Designing a nanobody against the cluster-binding domain of NfuA

The target is the 4Fe-4S-binding domain of NfuA, an iron-sulfur cluster biogenesis protein from Actinomycetes.

Target sequence: MTIDQAQLEQLKQTLQADDYRLDVDVQGDSADVAIVAGPDACEECLVPKPLMQSMLAPVLGVQPDSIRLTYPTDKA

The binder is a nanobody, numbered sequentially along its chain rather than by an antibody scheme.

Starting sequence: QVQLVESGGGLVQTGGSLRLSCAASGRTDSIYSMGWFRQAPGKEREFVSSINLVYGITFYANSVKGRFTISRDNAKNTVYLQMNSLKAEDTAVYYCAASTRPSLNRLREDRVDYWGQGTQVTVSS

Computed backbone of the complex, before any changes:
């Protein structure tokens, strides 16, 4: 239920170093998360979604399966 | 300030196994990721596998998934590549690589700070 703001900021900075932007919207017990690739990002190099969900879950205070994760490689 | 030493290469028949080791020494507390690249004669060096030492996340090239396993020894600053079900196309010089850059990507060649000198793996039929 509680967002770990320090860890969230650290994840954002790590992603920004590889030219990704992390967009997070927590809604009660669930979250919408998007990772947006900039022009210098390697879109196919990012960790698989299940691992990203597992890393994000404790930081956002939700369960991994409650994270709707959008990757740069998603279609439509 | 970091030195990488590979070992475990050699000659093996198809279907066989080898285990590569890469020992890091020097200022190893700065290493964020380690991994393996390979280069066959006349080809460009290609990614094989990497491990993020901070989060324990592993990555594999599609050509090696299910056959190769990367792991680490927490006490020794050493990573291993277990290579099973080897094929002729796995023949290459295998290079250990390390990066100090924080990242949630697989190890990118343009982010490698330290390279080993390589170990030859030859798979014969």

The site on the target combines helical residues (L11, T14, L15, A17, D18, L51, M52 and M55), the strand residue Y20, and a loop stretch from D40 to P48 that includes C42 and C45. The nanobody meets it with CDR2 and CDR3. All structures and effects here come from computed predictions, not measurements. Each design is built from the best one so far, called the reference, and compared with it.

What happens to affinity for the target when R106Y is introduced into the binder? Predicted affinity falls sharply. In CDR3, R106 rests against target C45 and shares a backbone-to-backbone hydrogen bond with it. Tyrosine could in principle keep that bond, yet the model finds no reliable placement for the binder, suggesting that the side chain matters too.

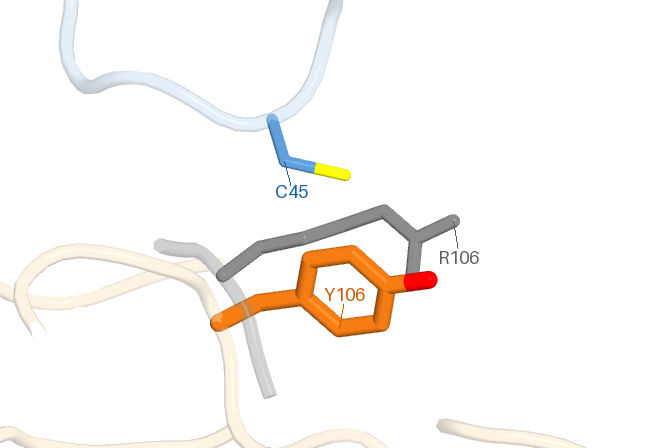
R106Y beside target C45, with the old side chain gray, the new one orange and target residues blue. Dashes in these pictures mark polar contacts in a single prediction; the discussion ignores those that don't recur across predictions.

Would L104I with R106L help or hurt the interaction? The pair is predicted to hurt badly. Binder L104 lies against target L15 and M55, and its backbone bonds to that of target V47. Both backbone-bonding positions of CDR3 change together and the binding arrangement becomes uncertain, so neither edit can be singled out.

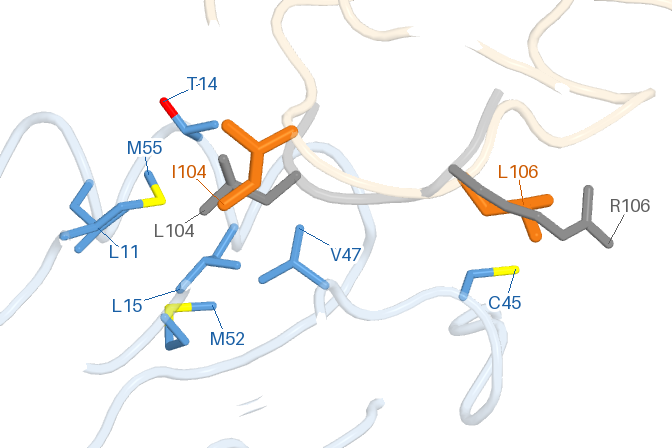
L104I and R106L with target L15, C45, V47 and M55.

Does S103L with L104M improve complementarity at the interface? No, modelled binding is much worse, with no dependable complex. Binder S103 hydrogen-bonds to target D18, which a leucine side chain cannot do, while methionine puts a more flexible chain against target L15 and M55. Either could contribute.

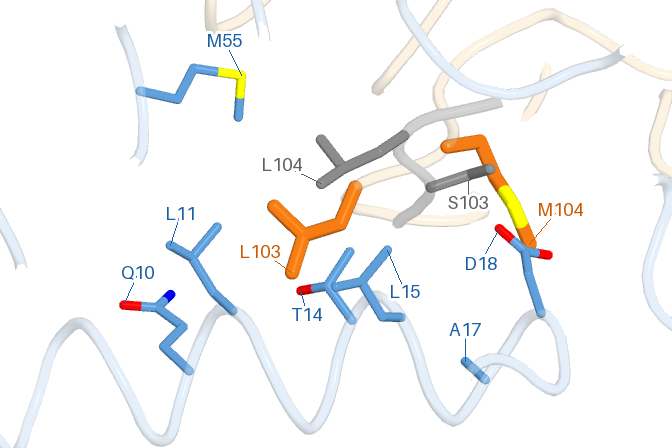
S103L and L104M, laid onto the reference pose, near target L15, D18 and M55.

Is the R101L and L104S variant affinity-enhancing, affinity-reducing or neutral? It is predicted to be strongly affinity-reducing. In CDR3, R101 forms a salt bridge with target D18 and a hydrogen bond to the backbone of target A17. The edits remove that charge and most of the nonpolar bulk at 104, which may explain why the binder finds no clear position.

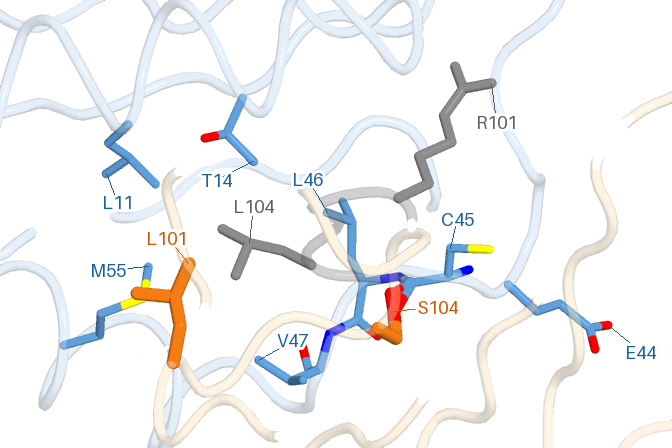
R101L and L104S with target L11, T14, V47 and M55.

How does affinity respond to N105H with R106P? Computed affinity drops steeply, and the placement is unreliable. Binder N105 nestles among target D18, Y20 and C45, hydrogen-bonding to Y20. Histidine is bulkier, and proline both restricts the loop and lacks a backbone NH, so either might disturb this close fit.

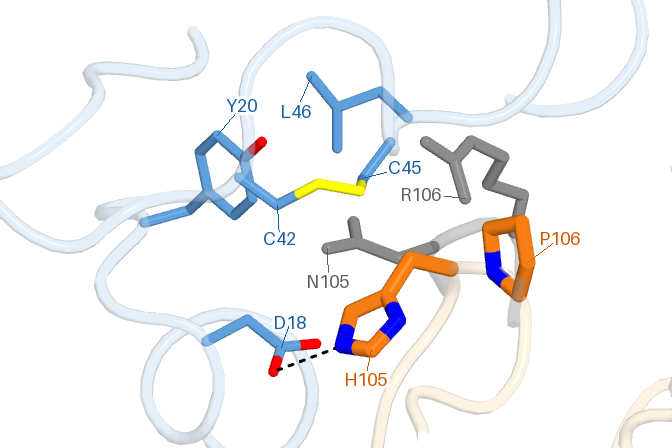
N105H and R106P near target D18, Y20 and C45.

Would F59I with L104Q help or hurt? They hurt greatly in the prediction, leaving no convincing complex. In CDR2, F59 leans on target V47. Losing its ring while placing a polar amide at 104 plausibly weakens two hydrophobic contacts at once.

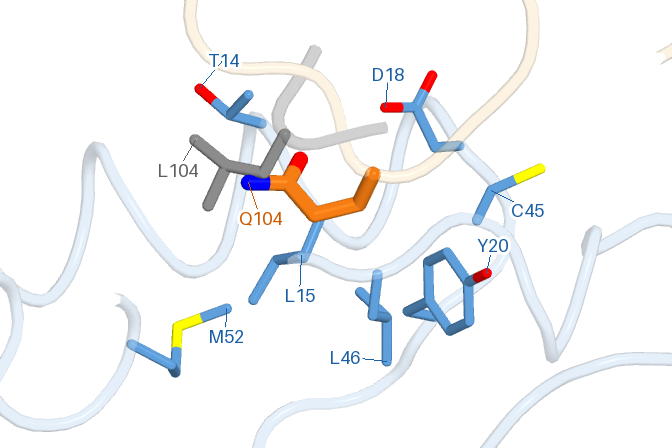
L104Q with target T14, L15, L46 and M52.

Does S103T with D110R improve the fit to the target? Yes, predicted binding improves, and this design becomes the reference. T103 keeps the hydrogen bond to target D18 and adds a methyl group. Position 110, also in CDR3, makes no lasting contact before or after, although a positive charge may suit a site containing target D18 and D40. The contacts do not reveal which edit is responsible.

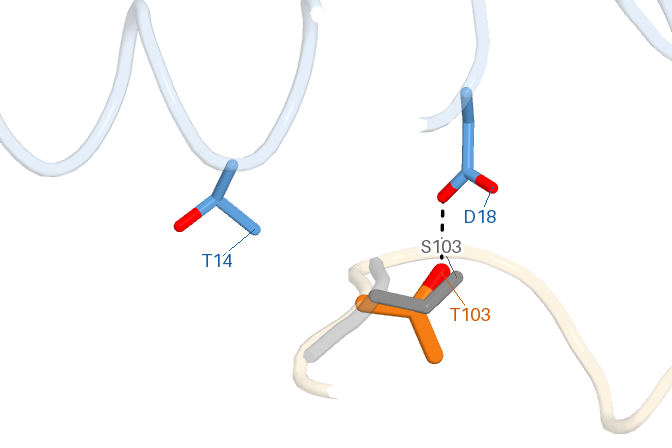
S103T beside target T14 and D18.

Would R101H with N105R count as affinity-enhancing, affinity-reducing or neutral? Affinity-reducing, by a wide computed margin. Histidine is shorter than arginine and mostly uncharged, a poor substitute in the salt bridge to target D18, while arginine may crowd the space by target Y20. With no trustworthy pose, both explanations are tentative.

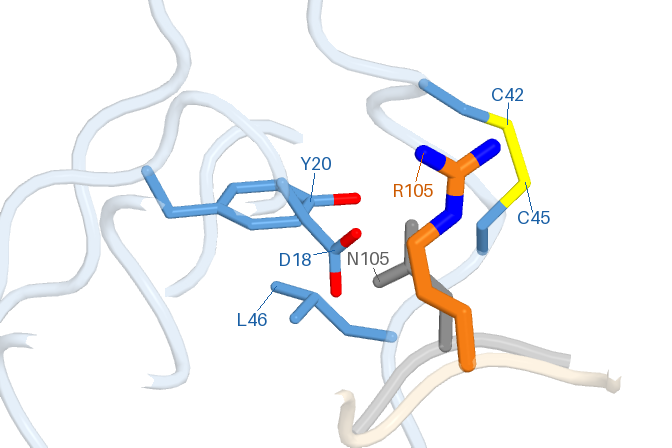
N105R among target D18, Y20, C42 and C45.

What does I57V do to affinity? Predicted affinity rises, and the edit joins the reference. In CDR2, I57 touches target V47 and L51, whereas the smaller valine touches P48 and L51. Binder F59 also gains target L46, so CDR2 seems to settle more comfortably. The gain comes even though binder R101 loses its contacts with target A17 and D18.

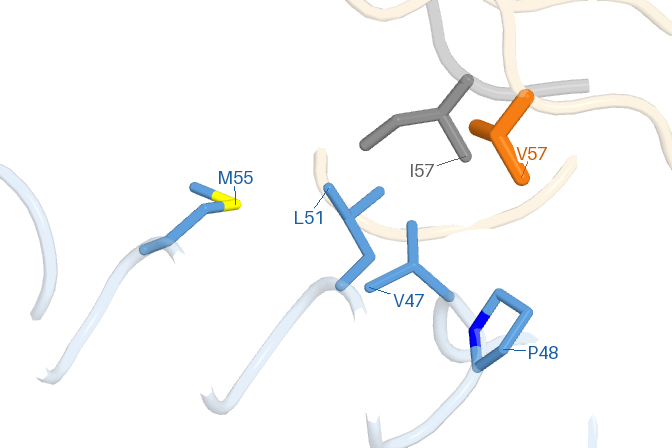
I57V with target V47, P48, L51 and M55.

Would R106I with R111K help or hurt the interaction? They are expected to hurt severely, and the binder has no well-defined position. In CDR3, R111 bonds to the backbone of target A17 and pairs with target D18. Lysine keeps the charge but offers fewer hydrogen bond donors. The arginine beside target C45 goes too, so the cause stays open.

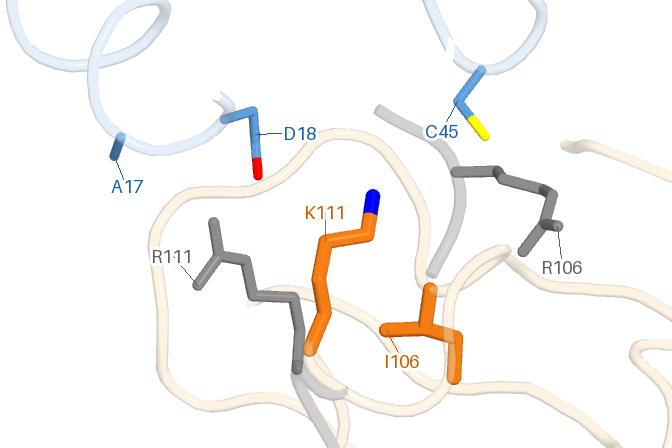
R106I and R111K, laid onto the reference pose, near target A17, D18 and C45.

Does S33T improve complementarity? No, predicted binding is about the same, and the reference stays. Neither side chain at this CDR1 position holds a steady contact with the target. Binder R101 regains its bonds to target A17 and D18, and binder R110 reaches the backbone of target D40, without apparent benefit.

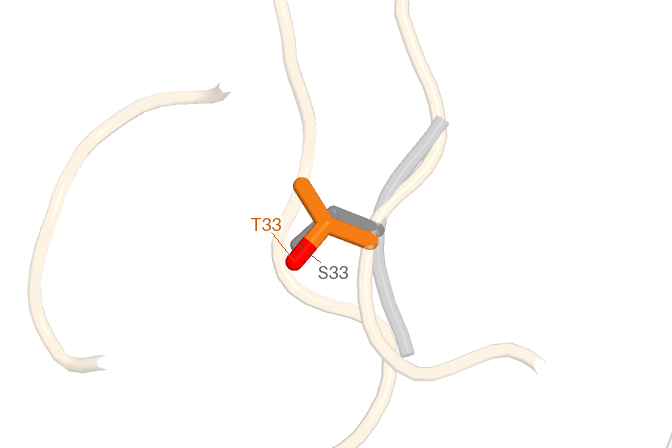
S33T, with no target residue close enough to be drawn.

Where does T103L fall: affinity-enhancing, affinity-reducing or neutral? It is strongly affinity-reducing in the model. Leucine gives up the hydrogen bond to target D18 and only grazes T14 and D18. Binder L104 and N105 pick up new contacts, but L104 stops packing against target V47, and binder V57 leaves target P48 and L51. A small hydroxyl side chain at 103 appears to keep both loops seated.

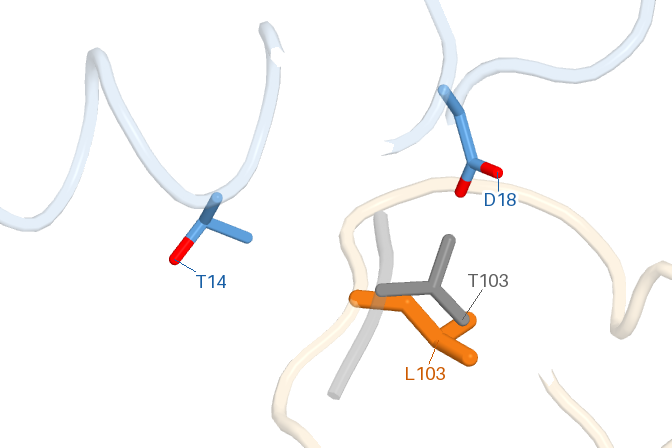
T103L beside target T14 and D18.

What happens to affinity with F59L? Modelled affinity falls a long way. The phenylalanine ring covers target L46 and V47, while leucine merely brushes V47 and P48. Binder L104 also loses its packing against target V47, and renewed bonds from binder R101 do not compensate. This patch probably needs the reach and broad face of the ring.

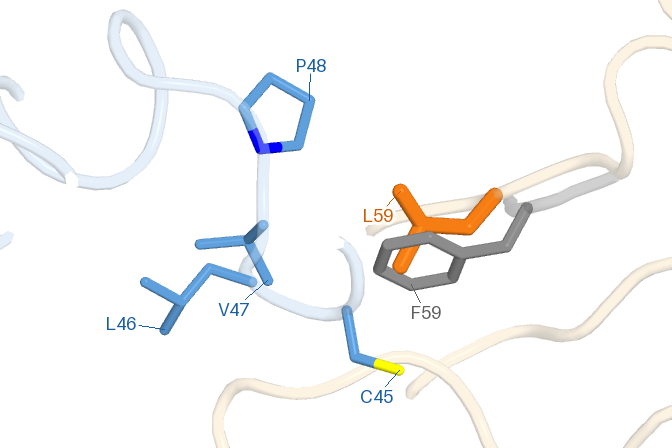
F59L with target C45, L46, V47 and P48.

Would R106K help or hurt? It is predicted to hurt a great deal. Lysine retains the charge, the backbone bond and the packing with target C45, and binder R101 gains a bond to target A17. The contacts do not explain the loss, but positive charge alone seems insufficient here.

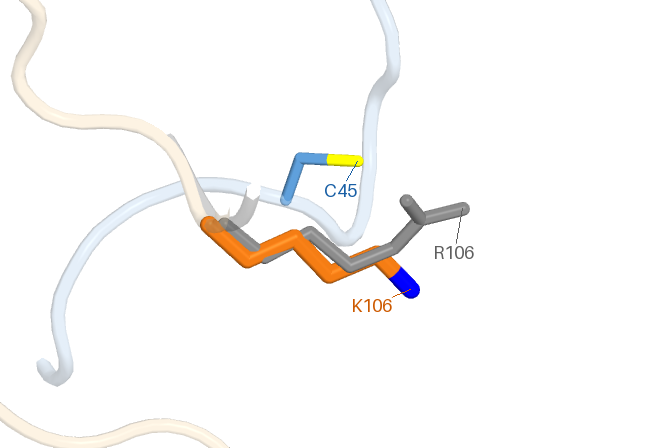
R106K beside target C45.

Does R106D give a better match to the target? No, computed binding is far worse. Aspartate also keeps both interactions with target C45, while binder R110 gains a salt bridge to target D18 and binder R111 packs against target A17. Again the contacts offer no explanation. With aromatic, positive and negative replacements all faring poorly, something particular to arginine, perhaps its long reach and flat guanidinium group, seems to count.

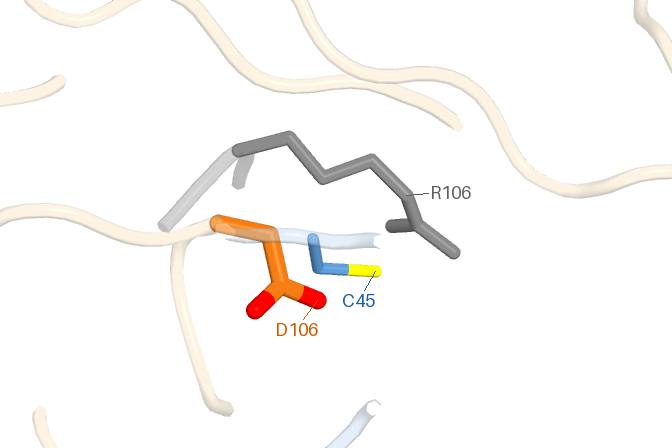
R106D beside target C45.

Is R108V with R111H affinity-enhancing, affinity-reducing or neutral? The prediction is heavily affinity-reducing, with no credible placement. In CDR3, R108 lies along target C42 and C45 and bonds to the backbone of target D40. Valine cannot make that side-chain bond, and histidine is unlikely to replace the salt bridge from 111 to target D18. Their separate costs are unknown.

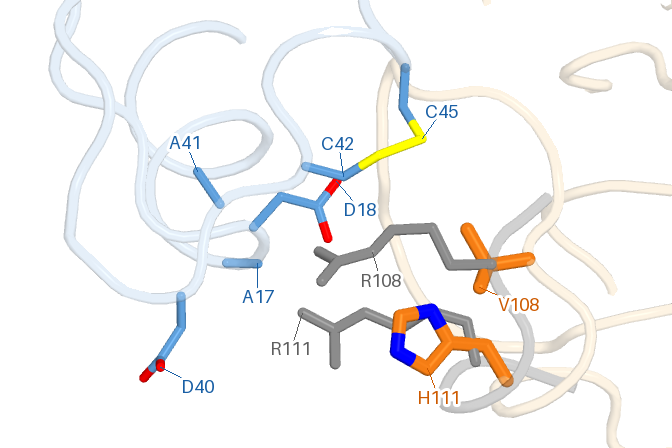
R108V and R111H near target A17, D18, D40, C42 and C45.

How does affinity change when S33T and Y55I are introduced? Predicted affinity rises, and both edits enter the reference. In CDR2, Y55 rests on target M55, whereas isoleucine turns to target L51, an aliphatic partner. Binder R101 recovers its salt bridge to target D18, and binder V57 loses target P48. T33 remains out of steady contact and is neutral alone, so Y55I is the likelier source of the gain.

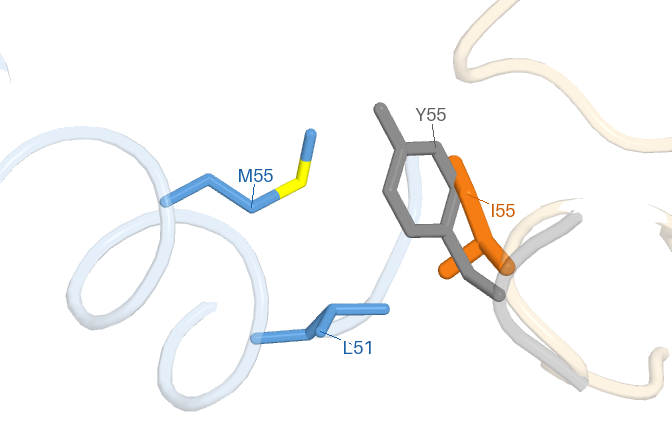
Y55I with target L51 and M55.

Would R108P help or hurt the interaction? It hurts markedly in the model, and the complex becomes uncertain. Proline can neither donate a hydrogen bond to target D40 nor stretch along C42 and C45 as arginine does. The lost reach, a distorted CDR3, or both could be responsible.

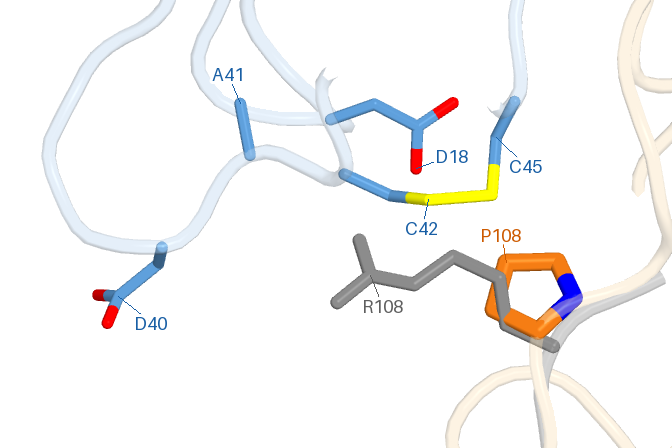
R108P, laid onto the reference pose, near target D40, C42 and C45.

Does V57I with N105K improve complementarity? No, predicted binding worsens greatly, with no secure pose. Binder 57, next to target L51, returns to isoleucine, and a long charged chain replaces the amide that bonds to target Y20. Earlier designs dock well with I57, which casts suspicion on N105K, though it is not tested alone.

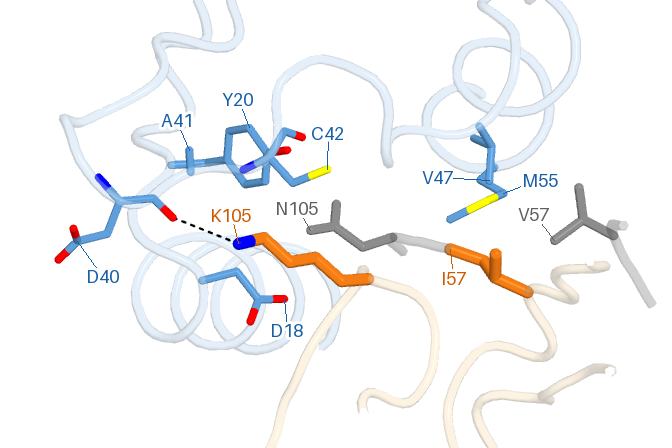
V57I and N105K with target D18, Y20, V47 and M55.

The best design overall carries S33T, Y55I, I57V, S103T and D110R. It is predicted to bind far better than the start, with a confidently modelled interface.

Final sequence: QVQLVESGGGLVQTGGSLRLSCAASGRTDSIYTMGWFRQAPGKEREFVSSINLVIGVTFYANSVKGRFTISRDNAKNTVYLQMNSLKAEDTAVYYCAASTRPTLNRLRERRVDYWGQGTQVTVSS

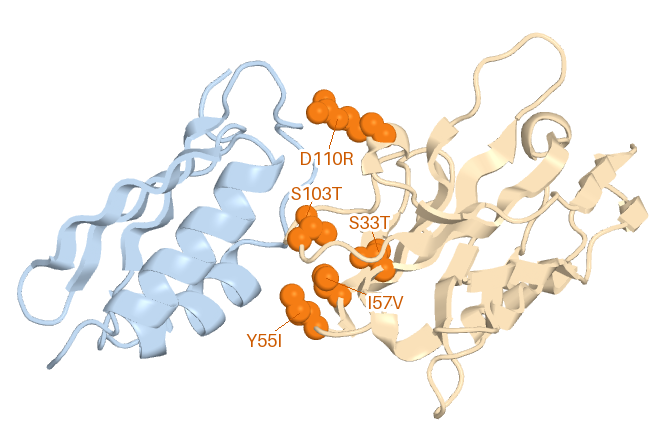
The final complex, with the target pale blue, the binder pale orange and the changed side chains as orange spheres.

For this target, the predictions favor a CDR3 that runs closely along the cysteine loop. Binder L104 and R106 make backbone bonds to target V47 and C45, and L104 also fills the hydrophobic surface of target L15, M52 and M55. Binder N105 supplies a compact amide for target Y20, and R108 spans target D40, C42 and C45. Around target D18, the favored arrangement is a small hydroxyl at binder 103 with arginines at 101 and 111, although the R101 salt bridge comes and goes without tracking the outcome. In CDR2, the predictions prefer compact aliphatic residues, I55 and V57, against target L51, and the ring of F59 over target L46 and V47.

The clearest things to avoid are replacing R106, even with lysine, putting leucine at 103 or 59, and putting proline at 108. Every design that alters binder 101, 104, 105 or 111 also fares poorly, but each carries a second edit, so the case for keeping those residues is less direct.